Scientist: How does a binder cover a greasy patch while satisfying the charges around its rim? That is the problem at this largely helical site on the Nitrososphaera output domain-containing protein.

The target sequence is: MFVSLYSDTPPMESKPHRGQRRQQQAIADAILANIKEIFGWNVYDMMTRKIMENYLNNKIDIRTAIVEHPAVFERAFIGLIGPLGEKFLADVCEKVQSELDLDQSTRYSKAGDLAKYIRTASNSSSAA

The starting minibinder, of 64 residues, is: MSEFYERLGEADLTSEEIFDAIIEYLRRLIAEAIRRGKPYSDEERLELYREGAEAYDEIIRRRA

Computed backbone of the complex, before any changes:
Amino acid sequence: MFVSLYSDTPPMESKPHRGQRRQQQAIADAILANIKEIFGWNVYDMMTRKIMENYLNNKIDIRTAIVEHPAVFERAFIGLIGPLGEKFLADVCEKVQSELDLDQSTRYSKAGDLAKYIRTASNSSSAA
Amino acid sequence: MSEFYERLGEADLTSEEIFDAIIEYLRRLIAEAIRRGKPYSDEERLELYREGAEAYDEIIRRRA
């Protein structure tokens, strides 16, 4: 009847180590570079401006949002673009995975996956 | 470039209003295709968005 203390402890959100943090920043930079490549500078500027204004209260930059609040960035991007934003992020993450030679076990499949994608990608591939 | 994008470039609108109009136009195209029973494929939807982004870029460039 008594549940073990260890089995009831939810996984803590992992705190990135210094190397892991730099890998997460590299992933965020690659995500943004690919979004800019797809949409071009003028669209990219307007997209990021609207995300910062409407979802981030102009308090943090877009790169920091991806690293520290990926679910918020993901929701903002999909909210701005619509449901197709999920497809854009999947394509972007696939390109990032190839560009940075990230572990194949790391995948973005659907809305809600970005935080796990970044955490998993920085854990698995940056172990070297 | 479609007639919509040409007319949009001539309108007295801000850059943000142009951006929002393009997003709305693309969503309506996609919804209409579904309503007609001939939905766009994933590749076709991505291409529609790419075309919209190019149109936005051209409009903003001409205004500079």
């Amino acid at each position: 009847m008594f549940v073990s203390l260890y089995s009831d402890t939810p996984p803590m959100e992992s705190k990135p180590h210094r190397g892991q943090r730099r890998q997460q920043q590299a992933i965020a930079d690659a995500i943004l570079a690919n979004i800019k490549e797809i949409f071009g500078w003028n669209v990219y500027d307007m997209m990021t401006r609207k995300i910062m204004e409407n979802y981030l209260n102009n308090k943090i930059d877009i790169r920091t949002a991806i690293v520290e609040h990926p679910a918020v960035f993901e929701r903002a991007f999909i909210g701005l673009i619509g449901p197709l934003g999920e497809k854009f992020l999947a394509d972007v993450c696939e390109k990032v995975q190839s560009e940075l030679d990230l572990d194949q076990s790391t995948r973005y499949s659907k809305a809600g996956d970005l935080a796990k994608y970044i955490r998993t990608a920085s854990n698995s591939s940056s172990a070297a | 470039m479609s007639e919509f994008y040409e007319r949009l470039g001539e309108a007295d609108l801000t850059s943000e209003e142009i951006f929002d109009a393009i997003i709305e136009y693309l969503r309506r195209l996609i919804a209409e295709a579904i309503r007609r029973g001939k939905p766009y494929s994933d590749e076709e939807r991505l291409e529609l968005y790419r075309e919209g982004a190019e149109a936005y870029d051209e409009i903003i460039r001409r205004r500079a």

Colleague: The binder's second and third helices face the target's nonpolar F39, V43, M46, M47, L80, I81, L84 and F88, with its polar N42 and charged K50, E53, K87 and D91 nearby. All structures and outcomes here are computed predictions, not measurements.

Scientist: What happens if the binder takes R to N at position 27 and L to K at position 46?

Colleague: That mutant is predicted to be neutral, so the starting design remains the current lead. Position 27 shifts its hydrogen bond from the backbone of target L80 to that of I81. Position 46 gives up packing against target L84 and F88 and only grazes D91. New contacts elsewhere, including binder I23 against target I81, may compensate.

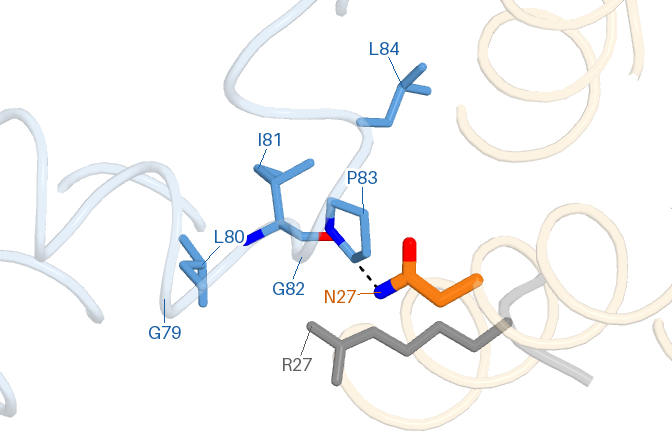
R to N at position 27 is shown near target L80 and I81, with the old side chain gray, the new one orange and target residues blue. Throughout, dashed lines are the polar contacts of just the one model drawn; the text follows the consensus of the predictions, so the two can differ.

Scientist: And D to P at position 20 with Y to T at position 56?

Colleague: The prediction is strongly deleterious, with no reliable placement of the binder. Originally, binder D20 forms a salt bridge with target K50, and binder Y56 rests on target N42 and V43. Proline may disrupt the helix and threonine may fall short, but their effects cannot be separated.

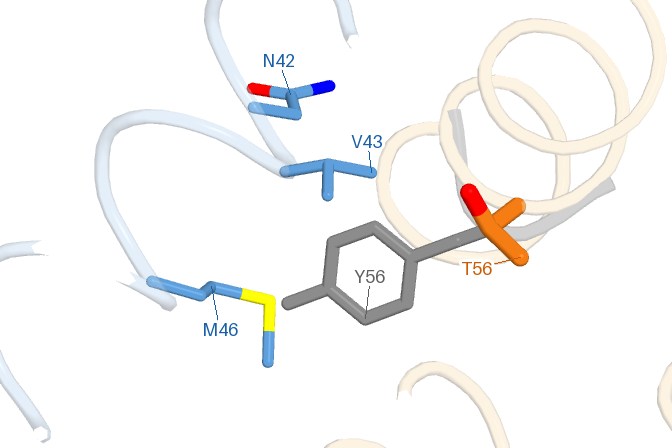
Y to T at position 56 appears beside target N42, V43 and M46.

Scientist: What about S to N at position 15 and Y to R at position 49?

Colleague: This pair is predicted to be strongly deleterious, leaving the binding arrangement uncertain. Binder S15 only brushes target M46, whereas binder Y49 lies against target I81, L84 and F88 and hydrogen-bonds to the I81 backbone. Putting a charge into that nonpolar patch is the likelier problem.

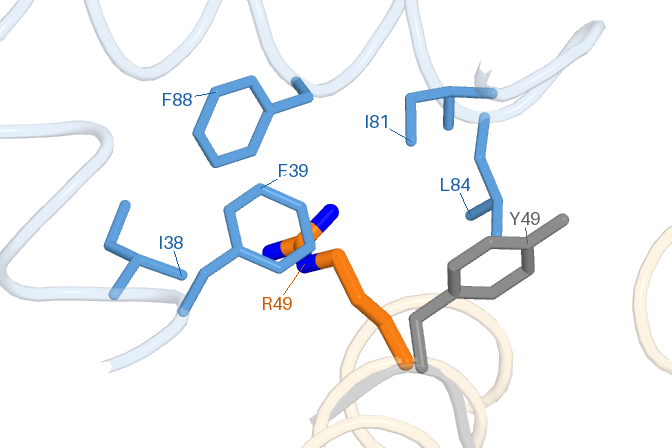
Y to R at position 49 is drawn with target I81, L84 and F88.

Scientist: Suppose we combine D to E at position 20, G to Q at position 52 and D to E at position 57.

Colleague: The expected effect is severely deleterious, and no dependable complex emerges. Longer acids could disturb the salt bridge from binder D20 to target K50 or the hydrogen bond from binder D57 to target N42. Binder G52 has no persistent target contact, but glutamine might crowd its surroundings.

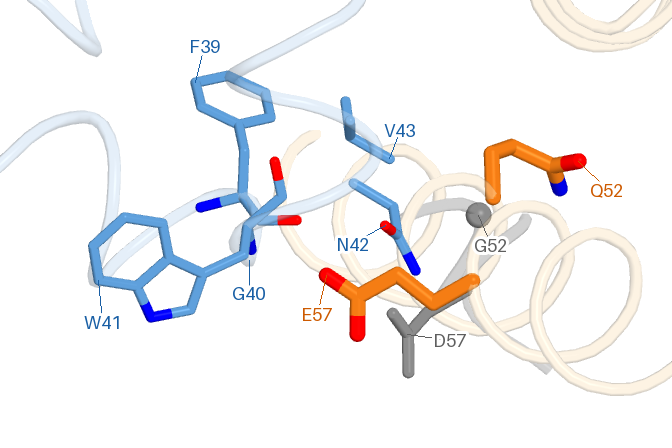
D to E at position 57 and G to Q at position 52 appear with target F39 through V43.

Scientist: How do I to S at position 23 and I to M at position 60 fare?

Colleague: They are predicted to be deleterious. Binder I23 lightly touches target L80 and I81, while serine grazes only L80. Methionine loosens the packing that binder I60 has with target N42. Thinner coverage at either spot could explain the decline.

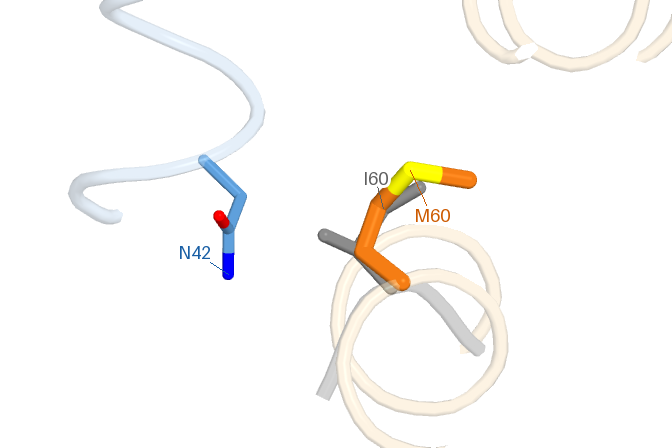
I to M at position 60 is shown beside target N42.

Scientist: What of F to L at position 4, Y to F at position 49 and D to E at position 57?

Colleague: Together they come out as deleterious in the prediction. Position 4 has no lasting target contact either way. Phenylalanine at 49 keeps target I81 and L84 but loses F88 and, lacking a hydroxyl, the backbone hydrogen bond. Binder E57 gains hydrogen bonds to the backbone of target W41, N42 and V43, so the losses at 49 may outweigh those gains.

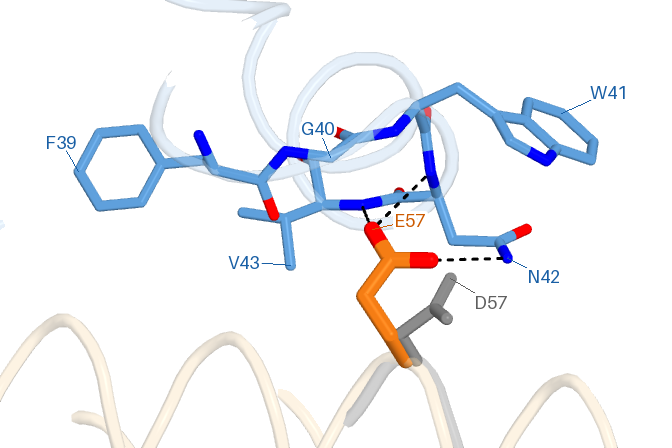
D to E at position 57 is drawn with target F39 through V43.

Scientist: And S to L at position 15 with F to I at position 19?

Colleague: That is predicted to be highly deleterious, with no trustworthy fit. Binder F19 nestles among target M46, M47, K50 and L80, a space that smaller, branched isoleucine probably cannot fill. Leucine at 15, near target M46, could also contribute.

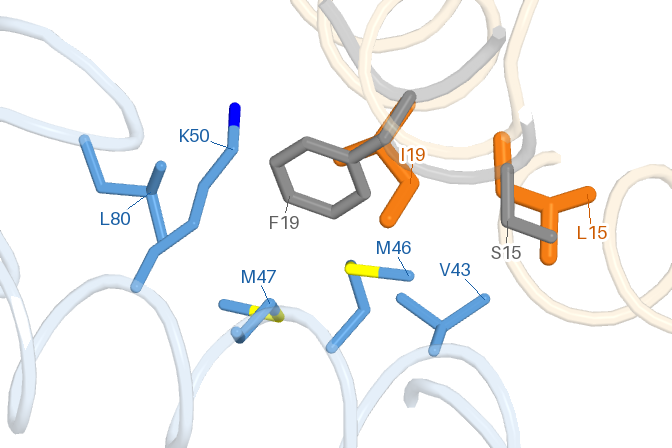
F to I at position 19 and S to L at position 15 appear with target M46, M47, K50 and L80.

Scientist: What if F to I at position 19 comes with D to Y at position 57?

Colleague: Again the prediction is strongly deleterious, and the binder's position is unresolved. Suspicion of isoleucine grows, although bulky tyrosine also replaces the aspartate that hydrogen-bonds to target N42.

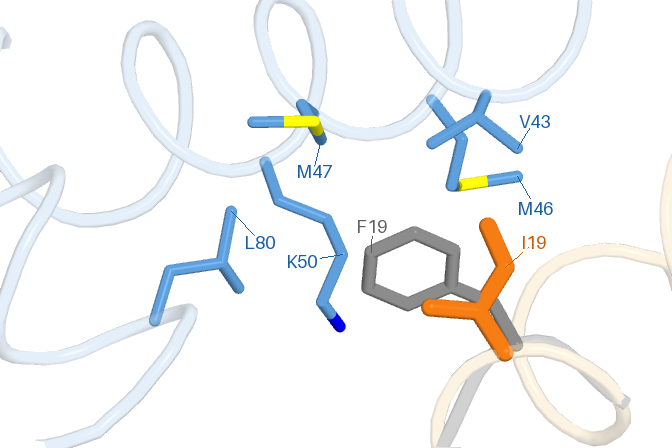
F to I at position 19 is overlaid on the earlier design's pose, near target M46, M47, K50 and L80.

Scientist: Consider E to Q at position 16, L to P at position 46 and Y to F at position 49.

Colleague: This mutant is predicted to be severely deleterious and has no clear docking arrangement. Binder E16 leans on target M46 and pairs with K50, using a charge that glutamine lacks. Proline may distort the third helix where it meets target L84 and F88, and position 49 again loses its hydroxyl.

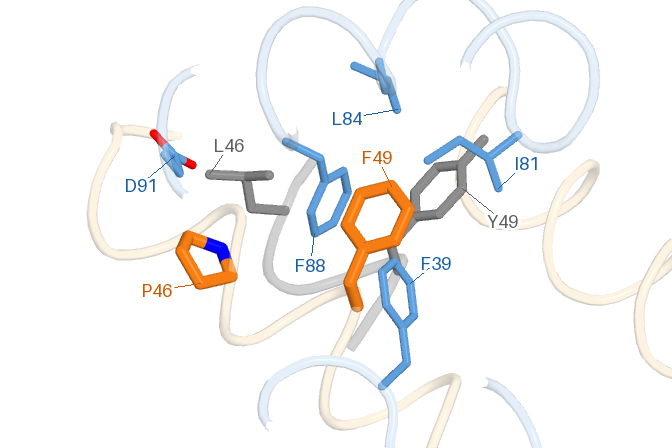
Y to F at position 49 and L to P at position 46 appear with target I81, L84 and F88.

Scientist: How about F to W at position 19 and L to F at position 46?

Colleague: A strongly deleterious effect is predicted, without a credible bound structure. Both changes stay hydrophobic but add bulk, at 19 against target M46, M47 and L80, and at 46 against target L84 and F88. Shape probably matters at one or both spots.

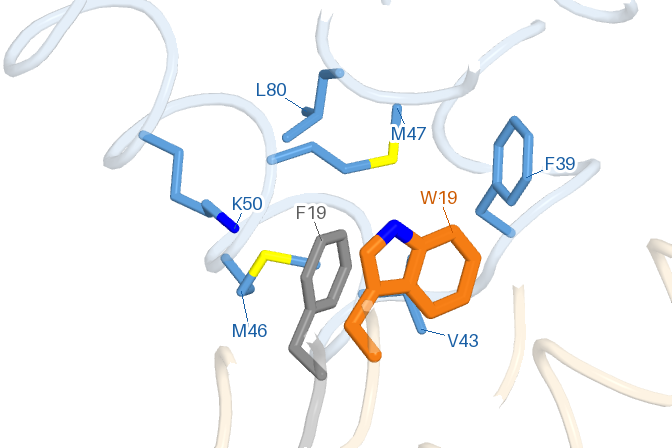
F to W at position 19 is shown among target M46, M47, K50 and L80.

Scientist: And S to D at position 15 with L to K at position 46?

Colleague: That pair is predicted to be beneficial and becomes the current lead. Position 15 still only brushes target M46. Lysine keeps leucine's contacts with target L84 and F88, adds K87 and forms a salt bridge with D91. Its hydrocarbon stem and charged tip seem suited to the patch's edge. However, the same lysine makes no such bridge in the earlier neutral mutant, so it cannot take sole credit.

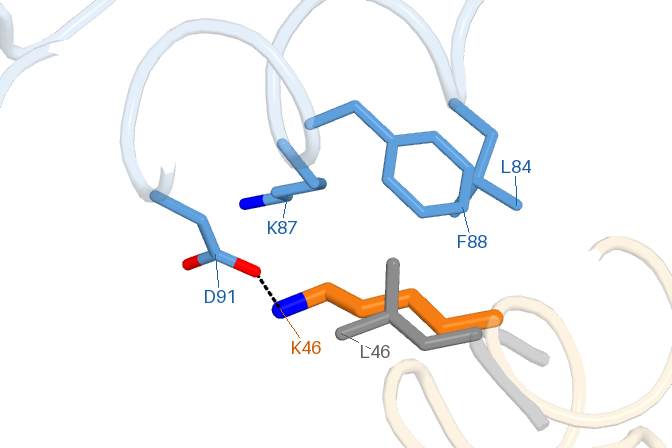
L to K at position 46 is drawn with target L84, K87, F88 and D91.

Scientist: From there, what do R to Q at position 27 and R to A at position 28 do?

Colleague: The predicted effect is beneficial, and both carry forward. Position 27 trades its hydrogen bond to the target L80 backbone for glancing contacts with I81, G82 and P83, while binder I23 settles against target I81. Position 28 has no stable target contact before or after. The closer packing may help, but the contacts give no firm explanation.

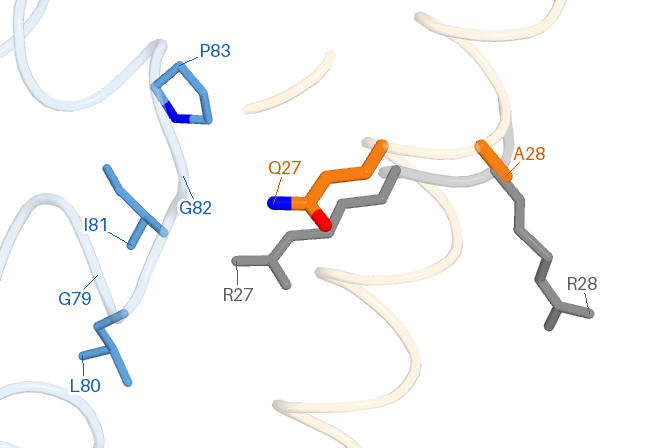
R to Q at position 27 and R to A at position 28 appear with target G79 through P83.

Scientist: What about Q to L at position 27, A to F at position 53 and Y to K at position 56?

Colleague: They are predicted to be highly deleterious, with no convincing placement. Binder A53 sits against target F39, where phenylalanine may not fit. Lysine removes the ring covering target N42 and V43, and leucine cannot hydrogen-bond through its side chain near target G82.

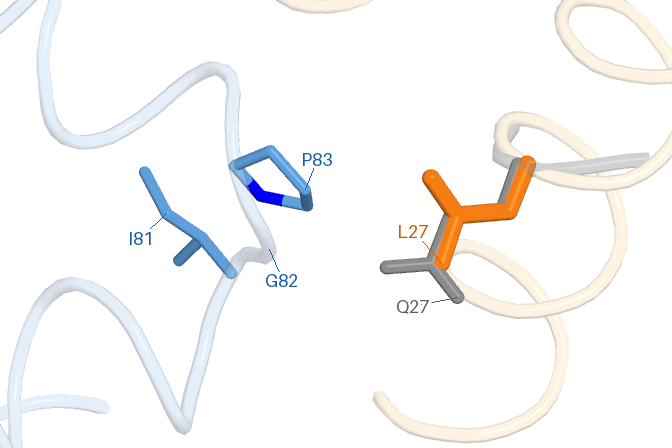
Q to L at position 27 is overlaid on the earlier design's pose, beside target I81, G82 and P83.

Scientist: Take D to E at position 20, Y to R at position 49 and A to P at position 53.

Colleague: The computed outcome is strongly deleterious, and the complex is poorly defined. The changes lengthen a partner of target K50, remove the ring against target I81, L84 and F88, and put a helix breaker opposite target F39. Any could be responsible.

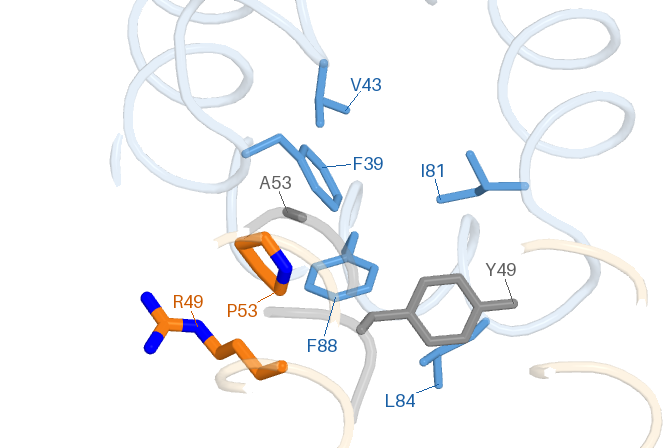
Y to R at position 49 and A to P at position 53 are overlaid on the earlier design's pose, near target F39, I81, L84 and F88.

Scientist: And Q to D at position 27, R to M at position 45 and K to F at position 46?

Colleague: This combination is predicted to be severely deleterious. Methionine keeps arginine's contact with target L84. Phenylalanine lies against target K87 and F88 but forfeits the salt bridge to D91. Binder D27 only skims target I81, and binder I23 loses its packing there. The lost bridge and looser packing are both plausible causes.

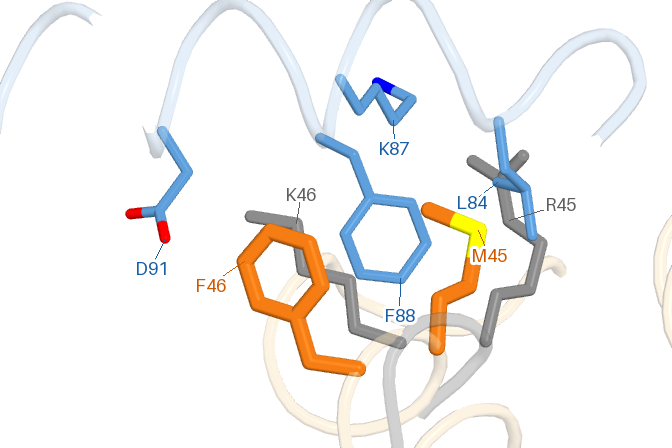
K to F at position 46 and R to M at position 45 appear with target L84, K87, F88 and D91.

Scientist: What comes of S to N at position 2, R to K at position 45 and I to L at position 60?

Colleague: The mutant is predicted to be beneficial and becomes the current lead. Position 2, in a loop, has no regular target contact, 45 still rests on target L84, and 60 still meets target N42. These unchanged contacts do not explain the gain.

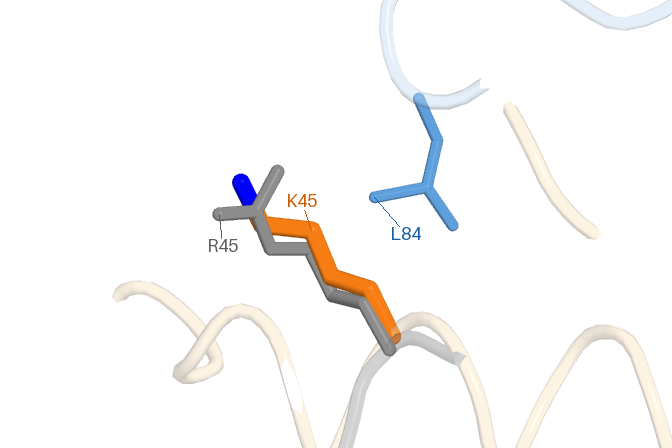
R to K at position 45 is shown beside target L84.

Scientist: Which design is best overall?

Colleague: That one, which is predicted to be far better than the start. It carries binder N2, D15, Q27, A28, K45, K46 and L60.

Its sequence is: MNEFYERLGEADLTDEEIFDAIIEYLQALIAEAIRRGKPYSDEEKKELYREGAEAYDEILRRRA

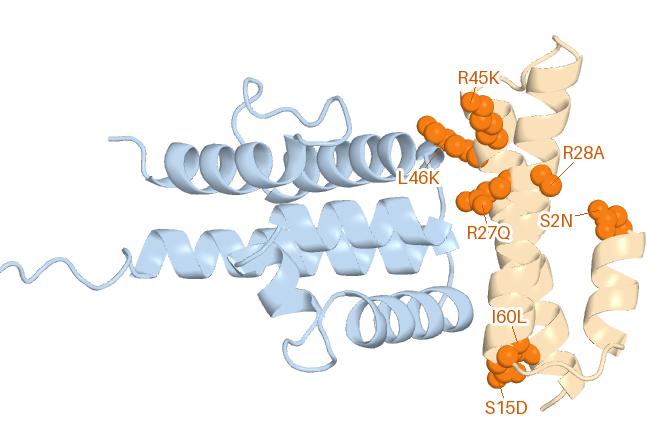
The whole final complex shows the target in pale blue and the binder in pale orange, with side chains that differ from the start as orange spheres.

Scientist: So what does this target want from a binder?

Colleague: The predictions favor a closely fitted nonpolar center. Binder F19 sits among target M46, M47 and L80, and binder Y49 covers target I81, L84 and F88 while hydrogen-bonding to the backbone. Binder I23 adds hydrophobic packing against target I81, and the small binder A53 meets target F39.

At the rim, they favor complementary charges: binder E16 and D20 for target K50, binder D42 for target K87, and binder K46 for target D91. Binder K45 lays a long side chain on target L84, while the binder's aromatic Y56, hydrogen-bonding D57 and aliphatic L60 surround target N42.

Because every mutant combines changes, individual lessons remain inferences. Still, the predictions argue against prolines in the contact helices, resizing position 19, replacing either interface tyrosine, enlarging position 53 and giving up the salt bridges.